The target is a UspA domain-containing protein from Burkholderiaceae.

Target sequence: MTVVVLAADGSPSSEAAAARLVTRPLFAPPLVVHVVHVSPALGAAGRQVMPGAELALENKASAARAFDGVGAALGPLATEMHRHWVTGDPAHEIMRLAAELDADAIVVGSKRRGALANAILGSVATTILGKSQVPVVVVNRDEATTGT

Starting minibinder sequence: PRRVKVITFPAAAAAAGDDDDDELLAEYVQKIYERALEAAEDSDDVDYVFIFKDKDGSYTVYIYFDQ

Backbone model:
């Protein structure tokens, strides 16, 4: 049994990472996917821009969208998928969950930046790669699928 | 089976353990990722880059190709 933690921030990168696990399997079945969405804490990455109750509703909606997108992308692979919504620093909460679960890997997506740009890692991914004791898999993002 | 290439990188030079070192570490791992993609010559051939940090702080990188 393989246990992975997949970061889901609602971005195309996170959905592409989930889809890649289906289309080009890396992990032997059975695969258990723990999908984690981290809502920012106040003051962690910036300033508060809305009242606390309104922020909680927006964070809930964002988490729901992130989970739905990744769930659709995982499709049949999600025979066992667990959803984790937490508040805090994204990199720390992801690494903490992975350690708690004794996960075999943390899976993150990469970004593409223009035709001349290199693939880049986001700040969450670079922090995880620098500090994690759990192995980290970066999914190299392809062009959008054409349906074939 | 899938083609795999293995590359190792030394530990980051900044091991003082303060917050400024976190930025240097992030920059270093970005370079590690870029070097892994360079090893492919065409990044479209790379499915995954699997990175883990060894006990001595060095990095072992597995590059998984689509064929």

All structures and binding effects described here come from computer prediction, not laboratory measurement.

## Round 1: V46R

The binder's V46, in the loop before its second strand, rests against the target's N140 and makes a backbone hydrogen bond to it. Is V46R worth pursuing?

Result: No, predicted binding is worse. Arginine only grazes N140, and the binder's neighbouring S43 and D47 lose backbone hydrogen bonds to the target. The long, charged side chain probably unsettles the loop.

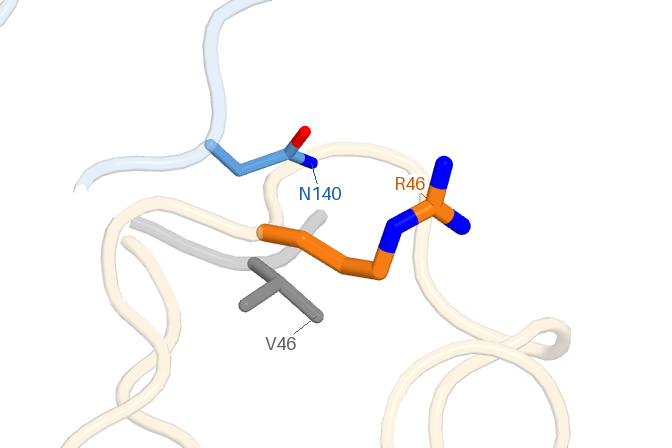
V46R beside the target's N140, with the old side chain gray, the new one orange and target residues blue. Only one of the repeated predictions is pictured each time, with dashes for its possible hydrogen bonds; only those that persist from model to model count as bonds in the text.

## Round 2: L25F and V49A

L25, in the binder's first helix, lies against the target's G130, while V49, in the second strand, pairs backbones with the target's V138. How does a variant with L25F and V49A compare with the incumbent, the best design so far?

Result: It is predicted to bind more weakly, and the model cannot place it reliably. Alanine favors strands less than valine does, but either mutation could be responsible.

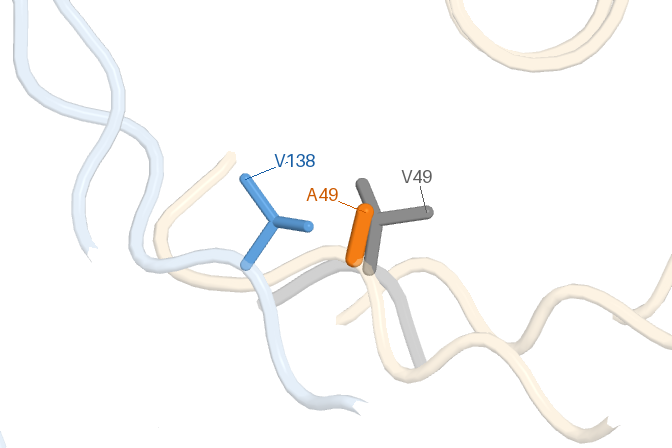
V49A near the target's V138.

## Round 3: D66Y

D66, near the binder's C-terminus, only brushes the target's R24. Does D66Y help or harm?

Result: It harms predicted binding. Tyrosine settles against R24, but the binder's S43 and V46 lose their hydrogen bonds to the target's N140, and its Y64 leaves the target's L26. The new contact apparently costs more than it brings.

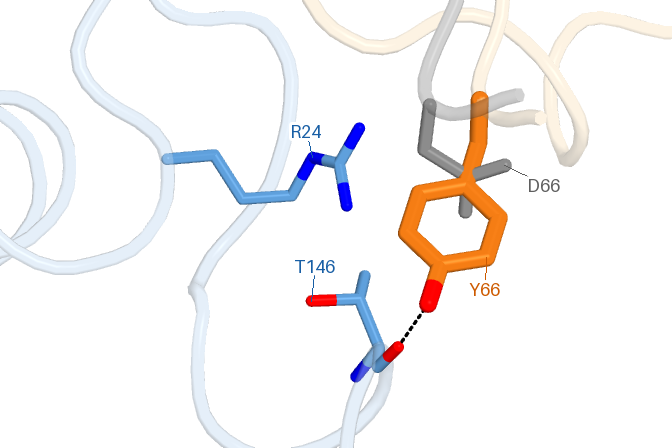
D66Y with the target's R24 and T146.

## Round 4: Y33F

Y33, in the binder's first helix, packs against the target's S110, A119, L121 and V138 and hydrogen-bonds to S110 and N140. Could Y33F give a tighter hold?

Result: No, the predicted hold stays similar, and the incumbent stays. Phenylalanine keeps the packing without the hydrogen bonds, suggesting that the ring matters more than the hydroxyl.

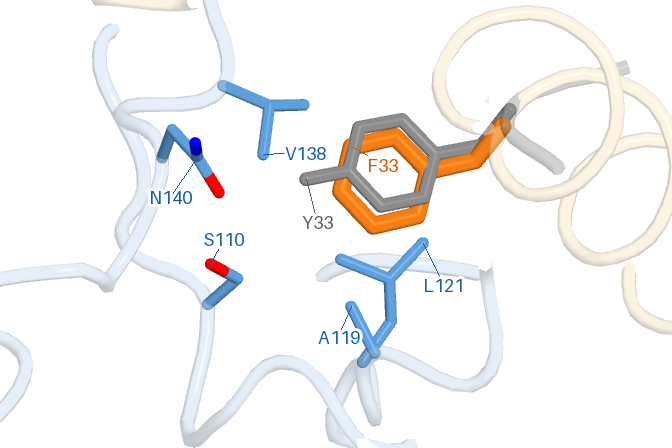
Y33F among the target's S110, A119, L121, V138 and N140.

## Round 5: V46S

V46S puts a small polar residue where the binder's valine meets the target's N140. Is this variant worth pursuing?

Result: No, it is expected to bind worse. Serine loses N140 and barely reaches the target's R141. Since a small replacement fares poorly too, bulk alone is unlikely to explain round 1.

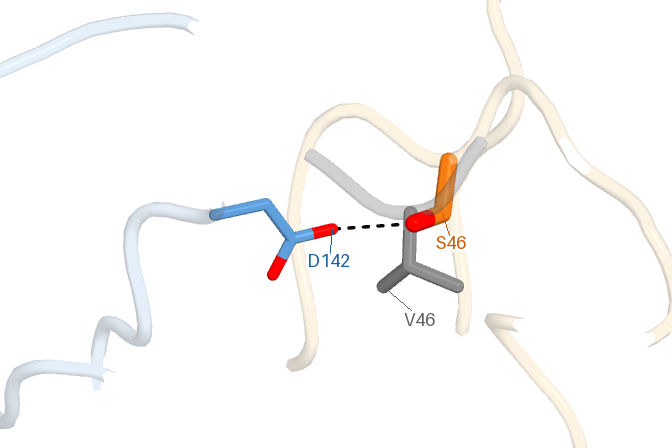
V46S near the target's D142, with the old binder laid onto the new pose.

## Round 6: D47F

D47 opens the binder's second strand, forming salt bridges with the target's R20 and R24 and backbone hydrogen bonds with R20 and N140. How does D47F compare with the incumbent?

Result: Modelled binding is weaker. Phenylalanine hardly meets R20 or N140, and the preceding binder loop lets go of N140. A negative charge between the arginines likely anchors this end of the strand.

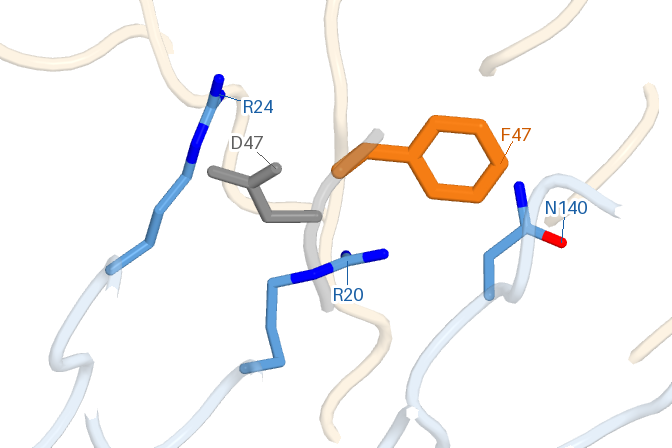
D47F with the target's R20, R24 and N140.

## Round 7: Q30F and V46Q

Q30, in the binder's first helix, hydrogen-bonds to the backbone of the target's A119 and L121, and V46 sits against the target's N140. Do Q30F and V46Q together help or harm?

Result: The prediction is that they harm. F30 packs against A119 but cannot replace those hydrogen bonds. Q46 drifts from N140, and the binder's S43 and D47 also lose their bonds to it. Either mutation may contribute.

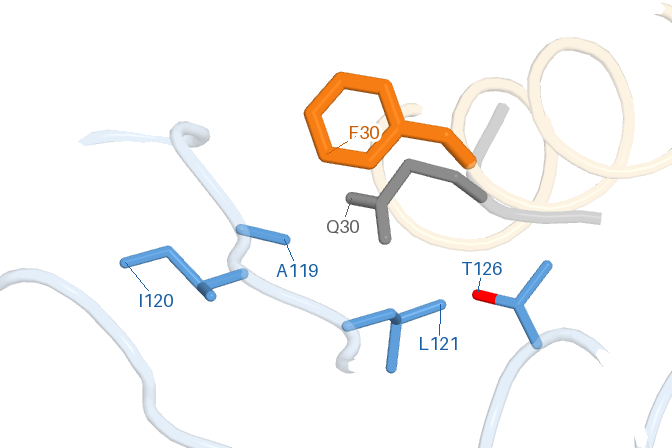
Q30F with the target's A119, I120, L121 and T126.

## Round 8: F50M

F50, in the binder's second strand, lies on the target's P135 and V137. Could F50M tighten the hold?

Result: Yes, a tighter hold is predicted, and this variant becomes the incumbent. Methionine covers the same residues, while the binder's A26 gains contact with the target's T126 and its D66 forms a salt bridge with R20. The binder's D47 loses its backbone bond to R20. A flexible hydrophobic chain may let the binder seat better than a rigid ring does.

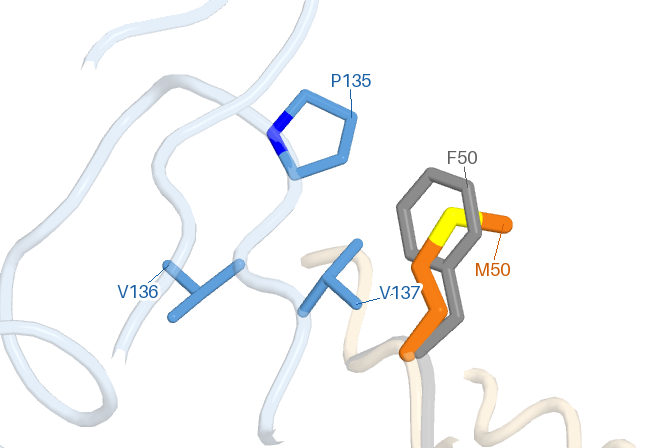
F50M against the target's P135, V136 and V137.

## Round 9: Y33S

In the new incumbent, the binder's Y33 packs against the target's A119, L121 and V138 and hydrogen-bonds to N140. Is Y33S worth pursuing?

Result: No, computed binding is worse. Serine keeps only L121, and the binder shifts, bringing its L37 onto the target's L116 and A117. Together with round 4, this suggests the hydrophobic patch needs a large side chain to fill it.

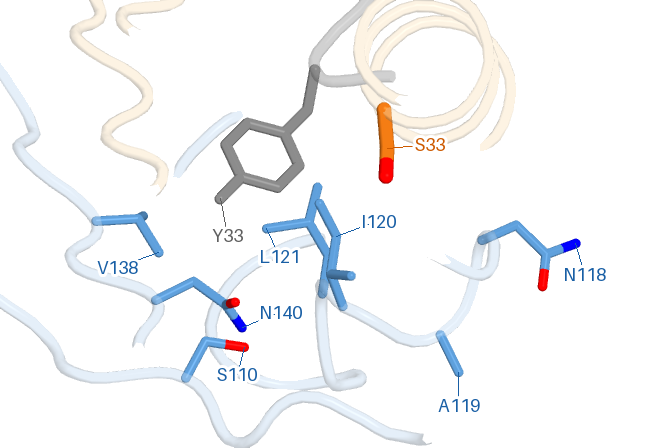
Y33S with nearby target residues, including A119, L121, V138 and N140.

## Round 10: Y48F and M50F

Y48, in the binder's second strand, nestles among the target's R20, L21, L26, V137 and V139 and hydrogen-bonds to the backbone of R20 and R24. The binder's M50 covers the target's P135 and V137. How do Y48F and M50F together compare with the incumbent?

Result: Predicted binding is far weaker. F48 retains only L26 and V137, and F50 only V137. M50F undoes the gain of round 8, and losing the hydroxyl that ties Y48 to the target's backbone probably adds to the drop.

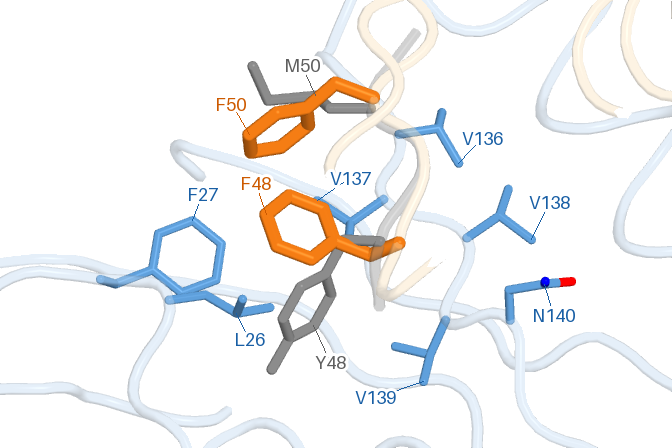
Y48F and M50F with target residues including L26, V137 and V139.

## Round 11: V46N and Y59A

The binder's V46 rests on the target's N140, while Y59, in its third strand, lightly touches the target's L129 and G130. Does combining V46N and Y59A help or harm?

Result: It greatly harms predicted binding, and no dependable pose emerges. Y59 might support the binder's own fold, but this pair cannot separate the two effects.

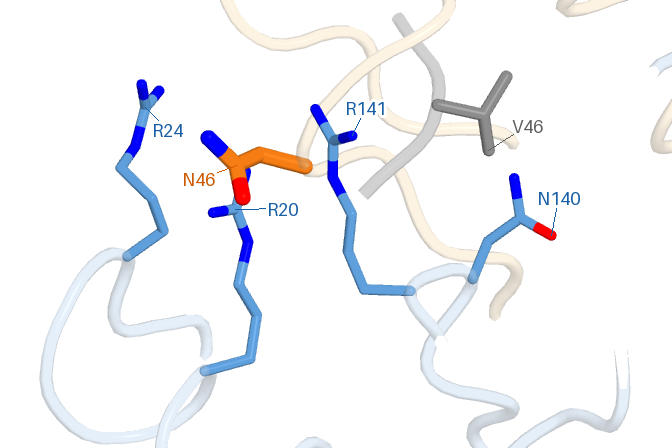
V46N near the target's R20, R24, N140 and R141, with the variant laid onto the earlier design's pose.

## Round 12: R2Q

R2, in the binder's N-terminal loop, hydrogen-bonds to the backbone of the target's R24 but sits near that residue's like charge. Could R2Q give a tighter hold?

Result: No, the modelled hold is looser. Glutamine scarcely reaches R24, and the binder's Y48 loses the target's L21. Relieving the repulsion apparently does not make up for the lost contact.

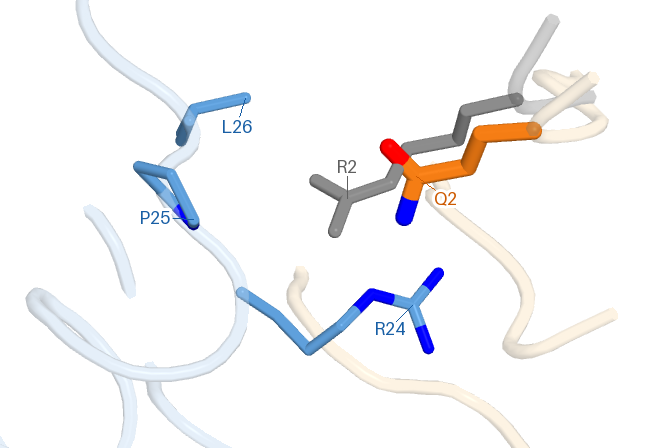
R2Q beside the target's R24, P25 and L26.

## Round 13: V46N

Now V46N comes alone, at the binder's loop contact with the target's N140. Is it worth pursuing?

Result: No, predicted binding is worse. Asparagine both packs against and hydrogen-bonds to N140, yet the binder's Y48 loses the target's L21 and its D66 loses R20. Every replacement tried here is polar, so valine's branched, nonpolar shape may position the loop best. The drop is smaller than in round 11, suggesting Y59A added harm there.

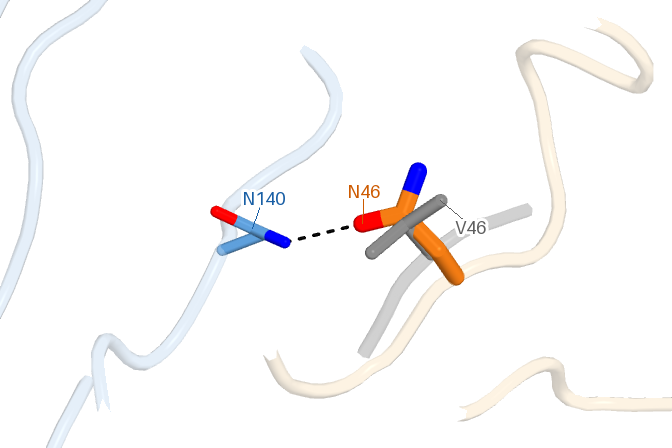
V46N against the target's N140.

## Round 14: M50F and K53P

In the binder's second strand, M50 covers the target's P135 and V137, and K53 hydrogen-bonds to the backbone of the target's G130. How does a variant with M50F and K53P compare with the incumbent?

Result: It is expected to bind more weakly. F50 adds contact with the target's V136, but proline loses the G130 bond and only skims S132, Q133 and P135. Proline suits strands poorly, though reversing round 8 could itself explain the decline.

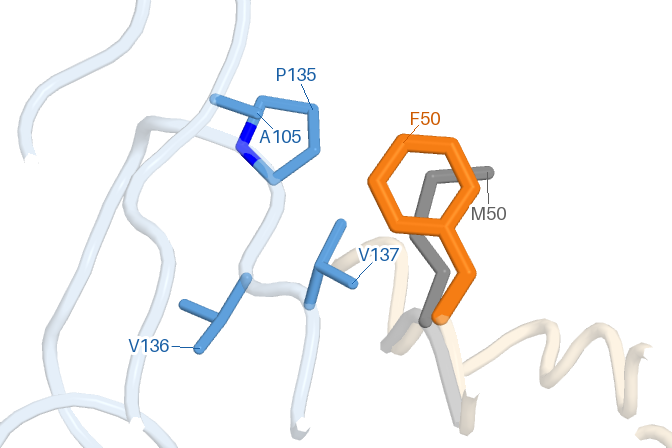
M50F with the target's A105, P135, V136 and V137.

## Round 15: Y48A

The binder's Y48 fills the pocket around the target's L21, L26, V137 and V139 and bonds to the backbone of R20 and R24. Does Y48A help or harm?

Result: It harms computed binding. Alanine loses those bonds and barely meets the pocket walls. As round 10 also hints, this site seems to favor the whole tyrosine, ring and hydroxyl together.

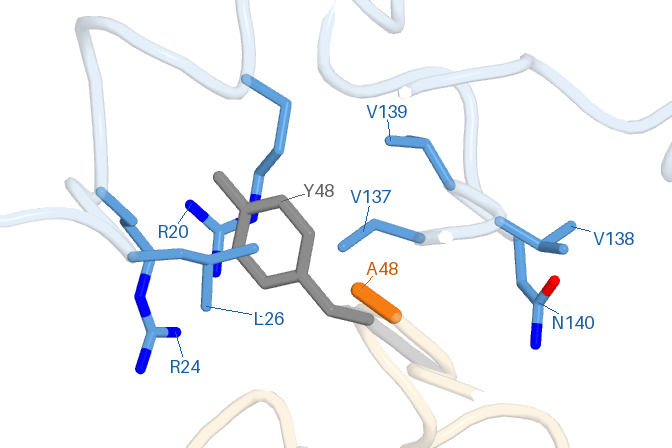
Y48A with target residues including R20, R24, L26, V137 and V139.

## Round 16: D44E

D44, in the loop before the binder's second strand, forms a salt bridge with the target's R112. Could D44E tighten the hold?

Result: No, the predicted hold is much the same, and the incumbent stays. Glutamate makes no lasting target contact, so the salt bridge probably contributes little.

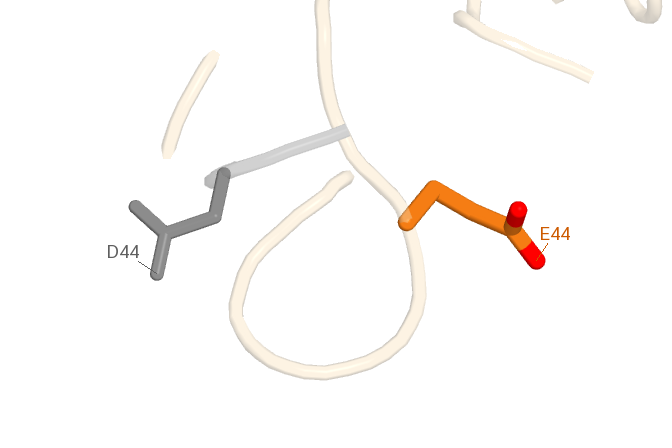
D44E, with the old binder laid onto the new pose and no target residue close enough to draw.

## Round 17: R2F and I51F

The binder's R2 bonds to the backbone of the target's R24, close to its positive charge. I51, in the second strand, touches the target's L129 and pairs backbones with V136. Is a variant with R2F and I51F worth pursuing?

Result: Yes, it is predicted to bind better and becomes the incumbent. F2 lies across the target's R24, P25 and L26 without charge repulsion. F51 keeps isoleucine's contacts and also reaches V138. Added hydrophobic packing plausibly outweighs the bonds lost at the binder's positions 2 and 66, though neither mutation can be credited alone.

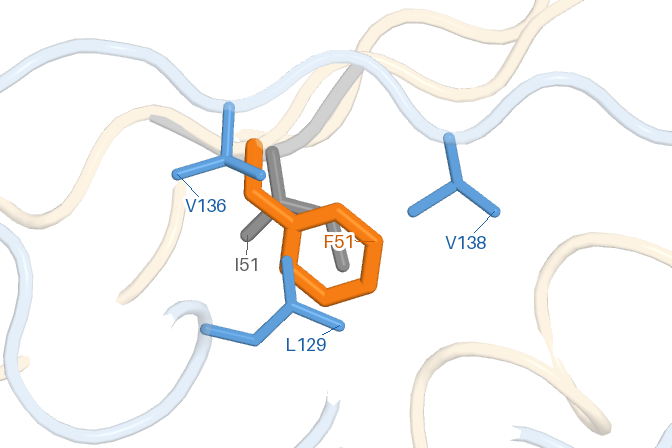
I51F with the target's L129, V136 and V138.

## Round 18: L25E

L25, in the binder's first helix, rests on the target's G130. How does L25E compare with the incumbent?

Result: Predicted binding is about the same, so the incumbent stays. Glutamate still lies against G130, although the binder's Y59 loses its bonds to the backbone of L129 and G130. This contact seems not to require leucine.

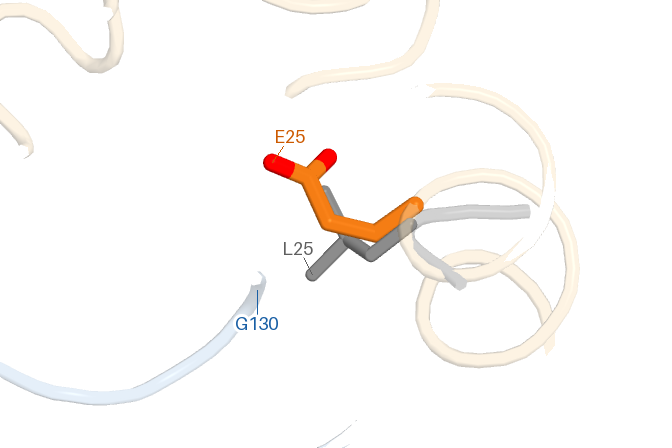
L25E beside the target's G130.

## What the target favors

The best design comes from round 17 and carries R2F, F50M and I51F. It is predicted to bind far better than the starting design, with a confidently modelled interface.

Final sequence: PFRVKVITFPAAAAAAGDDDDDELLAEYVQKIYERALEAAEDSDDVDYVMFFKDKDGSYTVYIYFDQ

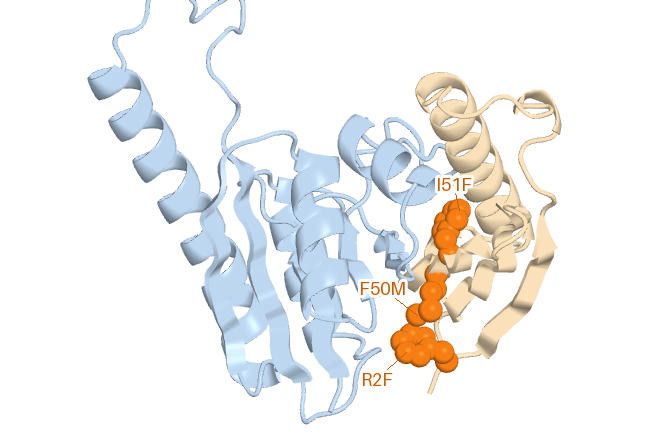
The final complex, with the target pale blue, the binder pale orange and side chains that differ from the start as orange spheres.

The predictions favor a binder strand, D47 to F51, that pairs backbones with the target's V136, V138 and N140. Along it, they prefer an acidic residue at 47 facing the target's R20 and R24, tyrosine at 48 filling the pocket by L21 and L26, and methionine over phenylalanine at 50, against V137. Valine at 46 beats every polar replacement tried.

On the binder's helix, they favor an aromatic ring at 33 over the target's A119, L121 and V138, with the hydroxyl optional. Phenylalanines at binder positions 2 and 51 are favored as a pair, covering the target's R24 to L26 loop and its L129 and V138. Binder positions 25 and 44 tolerate glutamate.

The predictions argue against shrinking the binder's Y33 or Y48, putting an aromatic ring at 47 or 66, or gaining a local contact at the expense of the backbone bonds to the target's N140.